The target is an ANTAR domain-containing protein from an unclassified Streptomyces.

Target sequence, possibly a single domain: MDRSRSTAPARGEAPASPGGAGPARRIGELRREARRLQEALVSHAVVDQATGVIITLGALRPDEGLEVLRSVSRRTGRALADVARLIVEWPSRDRLPDDVGPALRAALEEAGGG

Starting antibody Fv, with heavy (HC) and light (LC) chains each numbered sequentially: VH: EVKLVESGGGLVKPGGSLKLSCAASGFNIVFFYLSWIRQTPEKRLEWVATIDPFDGEKYYPDSVKGRFTISKDNARNTLYLQMSSLRSGDTALYYCTRKKFLRHGMSVWGQGTTVTVSS VL: DVLMTQTPLSLPVSLGDQASISCRSSQSLLDSSGGNRLEWYLQKPGQSPKLLIYKASNRFSGVPDRFSGSGSGTDFTLKISRVEAEDLGVYYCFQSDGDQLTFGSGTKLEIK

Folding the sequences together gives this model.
Amino acid sequence: MDRSRSTAPARGEAPASPGGAGPARRIGELRREARRLQEALVSHAVVDQATGVIITLGALRPDEGLEVLRSVSRRTGRALADVARLIVEWPSRDRLPDDVGPALRAALEEAGGG
Amino acid sequence: EVKLVESGGGLVKPGGSLKLSCAASGFNIVFFYLSWIRQTPEKRLEWVATIDPFDGEKYYPDSVKGRFTISKDNARNTLYLQMSSLRSGDTALYYCTRKKFLRHGMSVWGQGTTVTVSS
Amino acid sequence: DVLMTQTPLSLPVSLGDQASISCRSSQSLLDSSGGNRLEWYLQKPGQSPKLLIYKASNRFSGVPDRFSGSGSGTDFTLKISRVEAEDLGVYYCFQSDGDQLTFGSGTKLEIK
Repeated sequence: MDRSRSTAPARGEAPASPGGAGPARRIGELRREARRLQEALVSHAVVDQATGVIITLGALRPDEGLEVLRSVSRRTGRALADVARLIVEWPSRDRLPDDVGPALRAALEEAGGG
Repeated sequence: EVKLVESGGGLVKPGGSLKLSCAASGFNIVFFYLSWIRQTPEKRLEWVATIDPFDGEKYYPDSVKGRFTISKDNARNTLYLQMSSLRSGDTALYYCTRKKFLRHGMSVWGQGTTVTVSS
Repeated sequence: DVLMTQTPLSLPVSLGDQASISCRSSQSLLDSSGGNRLEWYLQKPGQSPKLLIYKASNRFSGVPDRFSGSGSGTDFTLKISRVEAEDLGVYYCFQSDGDQLTFGSGTKLEIK
């Protein structure tokens, strides 16, 4: 039952990349990629949440709700995810920013009213 | 179930003040136009105040402007009407109401709370 | 301010009759999108008002199809094709154009 590693570790480090930096560099690259993917997932989630709020407010189809959100982004010049975050945070903030509120009103009236 | 319940009405002397509350349940008030409507003893309906959910702007008829203030507390899901410098013409049954958009009607009404302004 | 004039003030009917209520505004209620900001409400005895019609002609959810709204600009009509007992009460028109909102004086629909 001897788990002695006296022979395994001494015989050789796994064939590491030259300089030993290969595994560390690969781990760093994977961590950066994971952060990018996580940030993308969070952005999609917040856009979906905001779209859901808009669908409920406007009694809209899901594609119409997303188009309202895109319209607000175009009207305000703000990134889609930033507009979405503002809408998701709206209940805790009393009101929307001075440019976003009127833009959302206009976009909803355009979609809901024809 | 979507519901609005007004409270805080009562008897008050001319020049007095009173604060009405409207507790909402079944929906989040942050997303909706909210208004106060009053019904006089002669059964006329009169608009009193509206708060816009998109920009927080508040609107009043000239008859109450400067004397009444609409406000809300999103955390408590409650609408308020602060009334001051009350006159006999303010005697009415006060309703709170909700609508989704500017062009939609007031589809949810409370039962009302009575304010009587009398010497 | 926009003045809302309702006629008649009292409308006696028999059950099954057609009823017609007029509402006239002192200013056009058409907004920039071509929609009319005109609503109709019914208040039954002892109850809060209830929304019947919005945008002049759109029935609110659950409102029977015997109710219809029509008109544009300054002249509006609410029609009830066959009056039922549950339709009795006071009808109010309401304008929501601009930042000043006004009700009509009301029309009492009652059994003659």

All structures and binding changes described here are computed predictions, not measurements.

Q: What happens when HC aspartate 55 is changed to arginine?

A: The replacement is predicted to impair binding severely. Asp55, in CDR-H2, forms a salt bridge with target Arg105, while the variant has no reliable pose. Putting a positive charge there probably turns attraction into repulsion. The starting design remains the current lead.

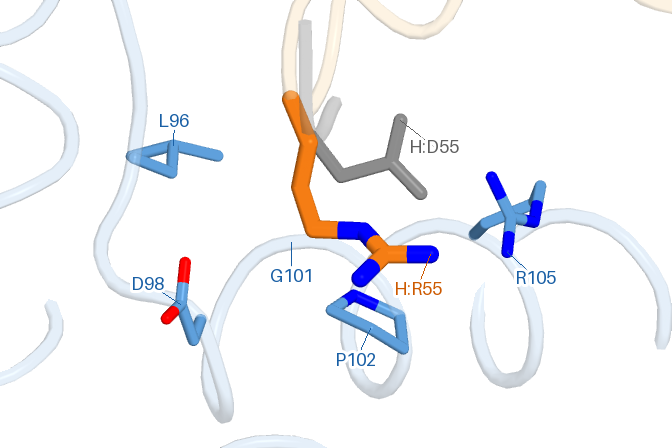
HC aspartate 55 (old side chain, gray) to arginine (new, orange), with target residues in blue, including Pro102 and Arg105. Here and below, any dashes link polar atoms that lie close in one sampled model; the discussion ignores those that don't recur across predictions.

Q: What about HC phenylalanine 31 to histidine, with HC aspartate 55 to asparagine?

A: The modelled interaction gets weaker, and neither is kept. In CDR-H1, His31 lies against target Val53, Leu57, Trp90 and Pro91, just as phenylalanine does. Neutral Asn55 only grazes target Arg105. The lost salt bridge is a plausible cause, though histidine may contribute.

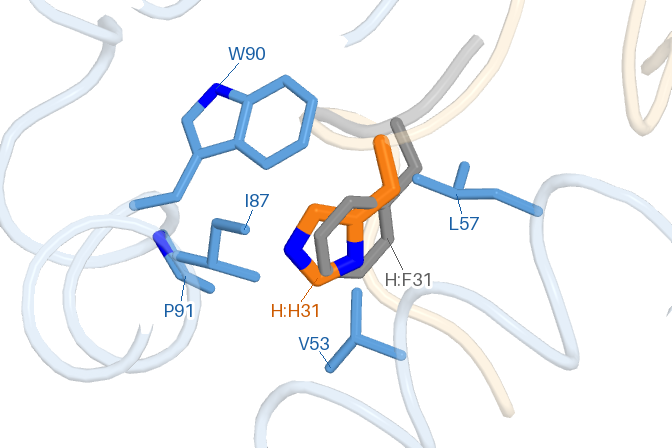
HC phenylalanine 31 to histidine, with target Val53, Leu57, Trp90 and Pro91.

Q: How does HC phenylalanine 54 to histidine fare alongside HC aspartate 55 to isoleucine?

A: This pair is computed to be highly unfavorable and is discarded. Phe54 nestles among target Trp90, Gly101, Leu104, Arg105 and Leu108. Histidine is more polar, and isoleucine cannot form a salt bridge. Either could matter, and no dependable pose emerges to tell them apart.

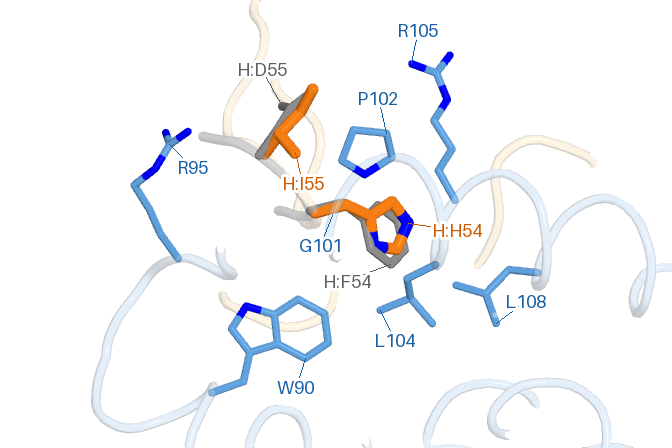
HC phenylalanine 54 to histidine and aspartate 55 to isoleucine, with target Trp90, Leu104, Arg105 and Leu108.

Q: What follows from HC phenylalanine 54 to glycine and HC phenylalanine 101 to tryptophan?

A: They are predicted to destabilize the complex greatly, so the current lead stands. The variant cannot be placed with confidence. Glycine removes the ring at 54, while tryptophan may crowd the spot where Phe101, in CDR-H3, meets target Leu57, Gly58 and Leu108.

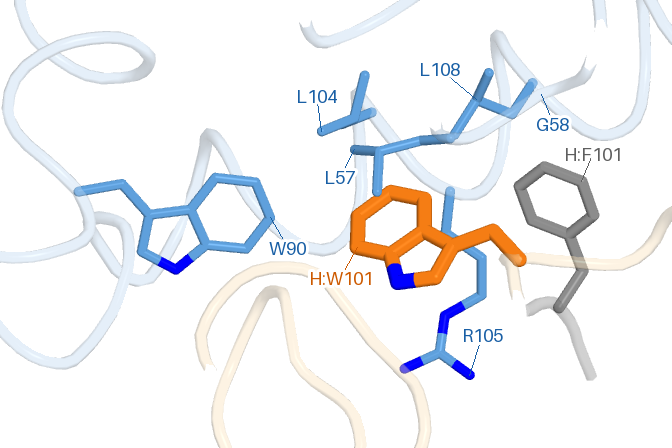
HC phenylalanine 101 to tryptophan, with target Leu57, Gly58 and Leu108.

Q: What do HC phenylalanine 32 to tyrosine and HC phenylalanine 101 to leucine do?

A: Together they are predicted to improve binding, and both enter the current lead. Phe32 has no consistent contact, but Tyr32 rests on target Leu57. Leu101 gives up that residue while holding target Gly58 and Leu108. The two may share this nonpolar surface more comfortably, though neither is tested alone.

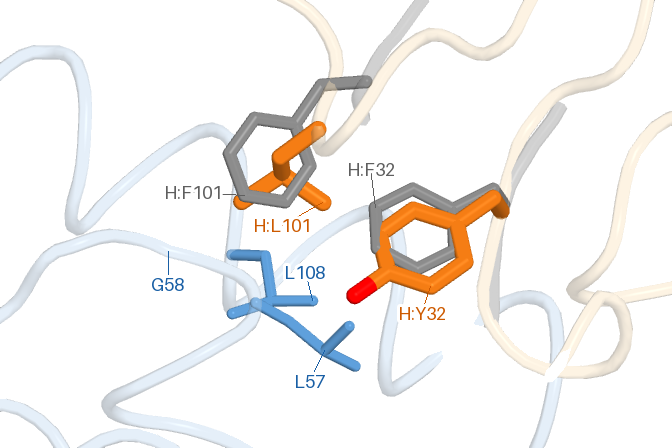
HC phenylalanine 101 to leucine and phenylalanine 32 to tyrosine, with target Leu57, Gly58 and Leu108.

Q: What is the effect of HC arginine 103 to proline?

A: It is predicted to diminish binding and is dropped. Arg103 only brushes target Glu109, Gly112 and Gly113, and proline makes no lasting contact. HC Leu102 gains target Gly58 and Gly112, but HC Tyr32 loses target Leu57. Proline probably reshapes CDR-H3, besides removing a positive charge near the target's glutamate.

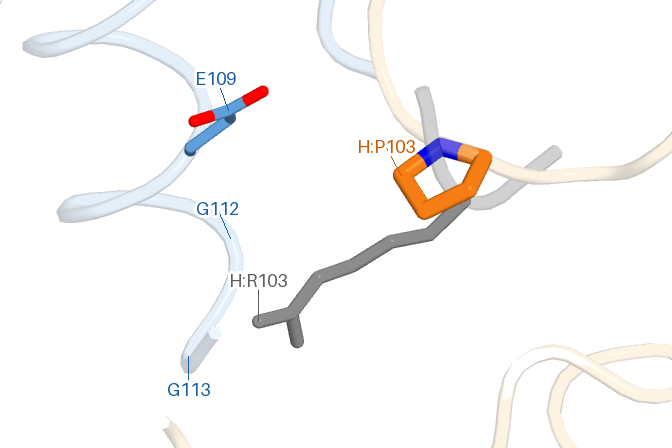
HC arginine 103 to proline, with target Glu109, Gly112 and Gly113.

Q: How about HC proline 53 to leucine, with HC leucine 101 to isoleucine?

A: The modelled interaction gets much weaker, and neither carries forward. Leu53 presses against target Trp90, which proline hardly reaches. Ile101 trades target Gly58 for Leu57 and keeps Leu108, while HC Tyr32 loses target Leu57. These shifts hardly explain so large a drop; perhaps proline holds CDR-H2 in shape.

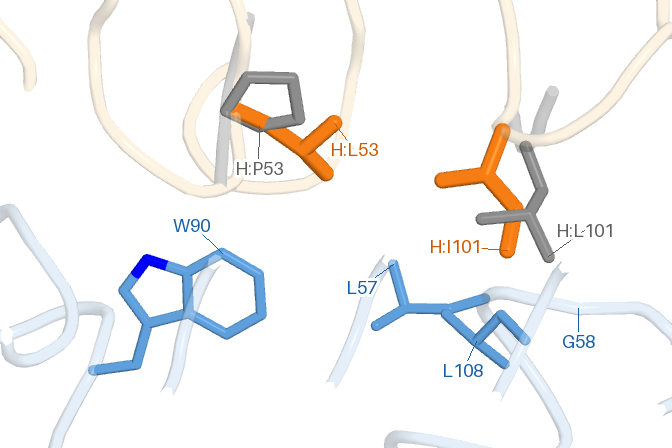
HC leucine 101 to isoleucine and proline 53 to leucine, with target Leu57, Gly58, Trp90 and Leu108.

Q: What comes of HC aspartate 52 to arginine, with LC aspartate 31 to tyrosine?

A: The combination is predicted to impair binding sharply and is set aside, yielding no trustworthy pose. LC Asp31 sits near the like-charged target Glu109, so removing its charge could relieve repulsion. HC Asp52, however, forms a salt bridge with target Arg105, making that charge reversal the likelier cause.

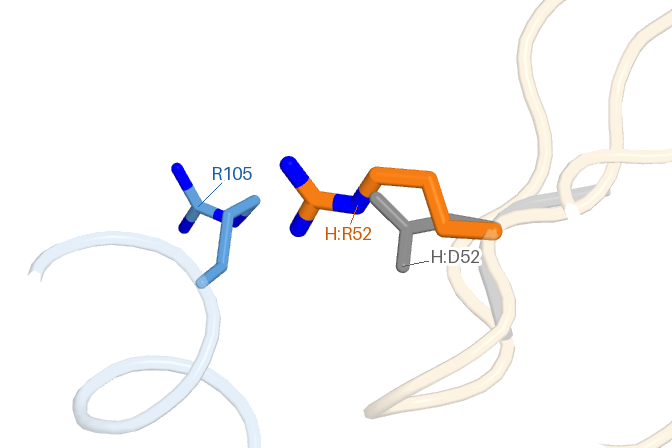
HC aspartate 52 to arginine, with target Arg105.

Q: What does LC serine 33 to alanine do?

A: Predicted binding is essentially unchanged, and the current lead keeps serine. Either side chain merely skims target Gly113, suggesting that the hydroxyl in this CDR-L1 position contributes little. HC Val30 picks up target Asp94, without evident benefit.

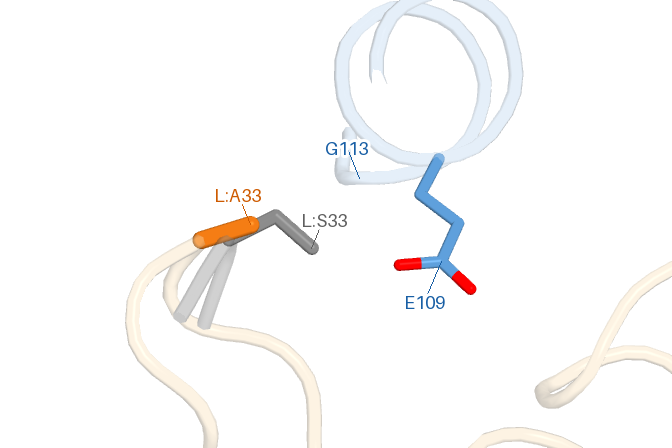
LC serine 33 to alanine, with target Glu109 and Gly113.

Q: What happens with HC phenylalanine 31 to arginine?

A: This replacement is predicted to boost binding and joins the current lead. Arg31 preserves the contacts with target Val53, Leu57, Trp90 and Pro91 and adds a hydrogen bond to the backbone of target Ile87. Its long stem apparently substitutes for the ring while its tip donates the bond. Elsewhere, HC Leu102 gains a backbone hydrogen bond to target Glu109, and HC Arg103 settles against target Gly112.

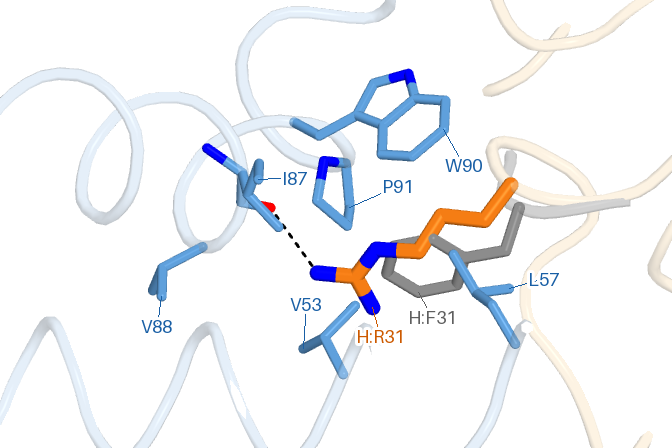
HC phenylalanine 31 to arginine, with target Val53, Leu57, Ile87, Trp90 and Pro91.

Q: What if HC aspartate 55 to asparagine is combined with HC arginine 103 to proline?

A: The result is computed to be strongly unfavorable, leaving the current lead intact. Asn55 exchanges the salt bridge with target Arg105 for a backbone hydrogen bond to target Arg95. Arg103 by now forms a salt bridge with target Glu109 and bonds to the backbone of Glu109 and Gly112; proline just leans on target Gly114. HC Leu102 also loses its hydrogen bond. New nonpolar contacts from HC Leu101 and Leu102 apparently cannot compensate.

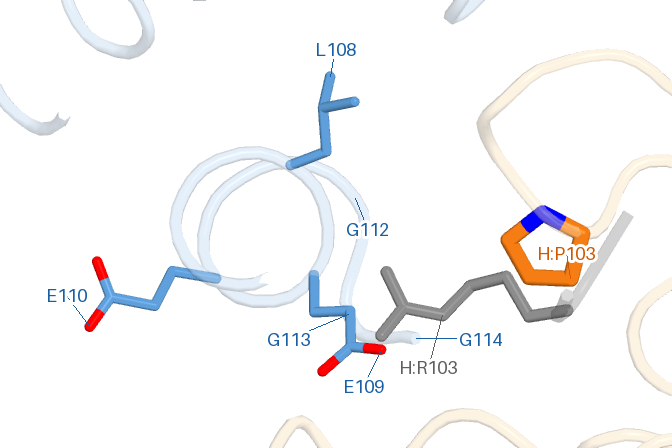
HC arginine 103 to proline, with target Glu109, Gly112 and Gly114.

Q: How do HC valine 30 to arginine and HC arginine 103 to phenylalanine fare?

A: They are predicted to destabilize the complex markedly, and both are dropped. Arg30 bonds to the backbone of target Pro91 and Arg93 but gives up valine's contacts with target Trp90 and Asp94. Phe103 still touches target Gly112, yet its ring cannot supply arginine's salt bridge or side-chain hydrogen bonds. HC Leu102 again loses its bond to target Glu109. These polar losses may outweigh the gains.

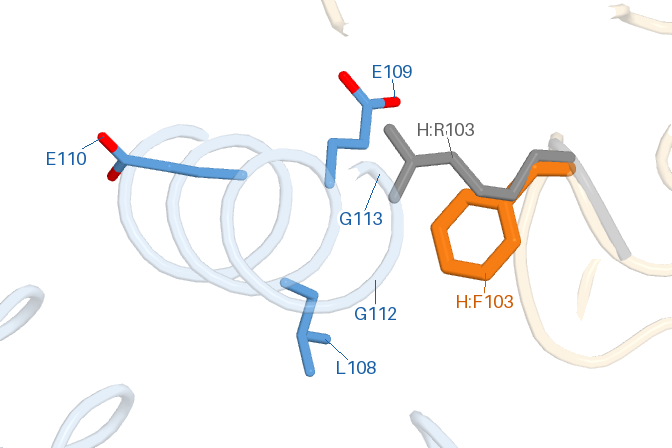
HC arginine 103 to phenylalanine, with target Glu109 and Gly112.

Q: What about HC asparagine 28 to glutamine, with HC leucine 101 to isoleucine?

A: The modelled interaction gets stronger, and this variant becomes the current lead. The longer Gln28 rests on target Pro91, which asparagine scarcely touches. Ile101 keeps target Leu108 and adds Glu109. HC Arg103 gains a bond to the backbone of target Ala111, although HC Val30, Arg31 and Arg103 lose packing with target Trp90, Leu57 and Gly112, respectively. Isoleucine also features in the unfavorable round with Leu53, so its value may depend on context, or glutamine may supply the gain.

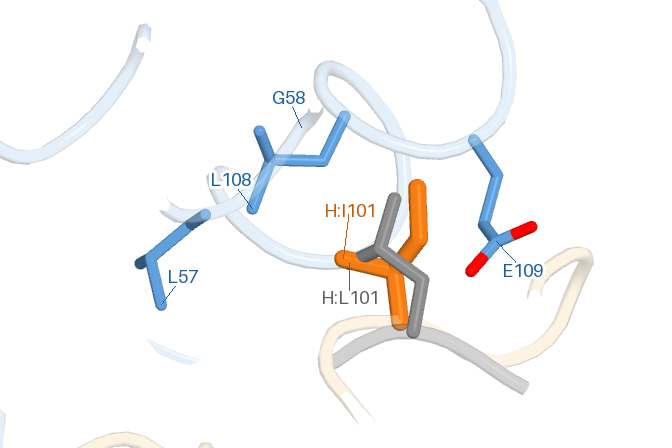
HC leucine 101 to isoleucine, with target Leu108 and Glu109.

Q: What results from HC aspartate 52 to leucine and HC leucine 102 to tyrosine?

A: They are predicted to diminish binding drastically, and neither is adopted. No credible pose is found. Leucine at 52 cannot form the salt bridge with target Arg105, and bulky tyrosine might disturb the packing and backbone bond of Leu102 at target Glu109. Their separate effects are unknown.

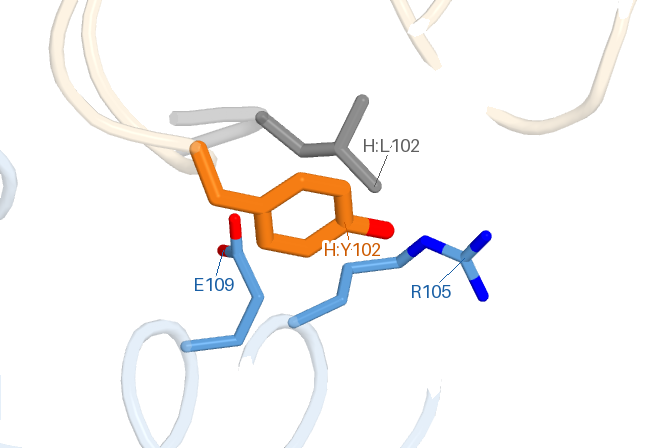
HC leucine 102 to tyrosine, laid onto the earlier design's pose, with target Arg105 and Glu109.

The best design overall carries HC Gln28, Arg31, Tyr32 and Ile101, with the LC unchanged. Its modelled interface is confident, and it is predicted to bind far better than the starting design.

Its sequence: VH: EVKLVESGGGLVKPGGSLKLSCAASGFQIVRYYLSWIRQTPEKRLEWVATIDPFDGEKYYPDSVKGRFTISKDNARNTLYLQMSSLRSGDTALYYCTRKKILRHGMSVWGQGTTVTVSS VL: DVLMTQTPLSLPVSLGDQASISCRSSQSLLDSSGGNRLEWYLQKPGQSPKLLIYKASNRFSGVPDRFSGSGSGTDFTLKISRVEAEDLGVYYCFQSDGDQLTFGSGTKLEIK

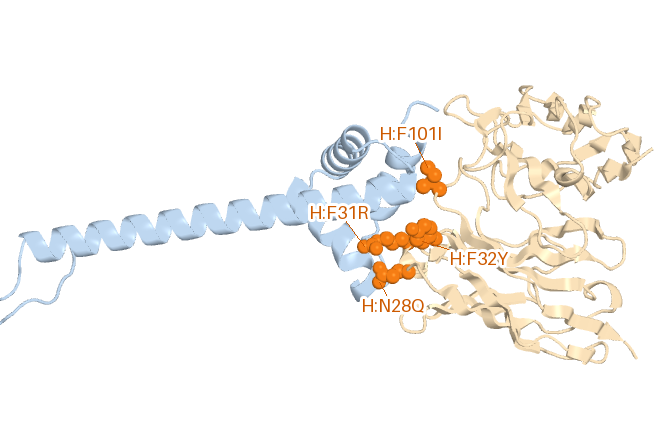
The whole final complex, with the target pale blue, the binder pale orange and side chains that differ from the start as orange spheres.

The predictions favor a binder that meets the target's charges while covering its nonpolar surface. Target Arg105 calls for aspartates at HC 52 and 55, with Phe54 between them against target Trp90, Leu104 and Leu108. Around target Pro91, the preferred set is HC Gln28, Val30 and Arg31, whose long side chain combines packing with bonds to the backbone of target Ile87 and Val88. HC Tyr32 covers target Leu57, and a medium aliphatic residue at HC 101 suits target Leu108. Target Glu109 favors backbone bonding from HC Leu102 and positive neighbors, namely HC Arg103 and LC Arg37.

The predictions argue against neutralizing or reversing either CDR-H2 aspartate and against putting proline or phenylalanine at HC 103. Replacing HC Pro53 or Phe54 also looks risky, although those changes are tested only in pairs.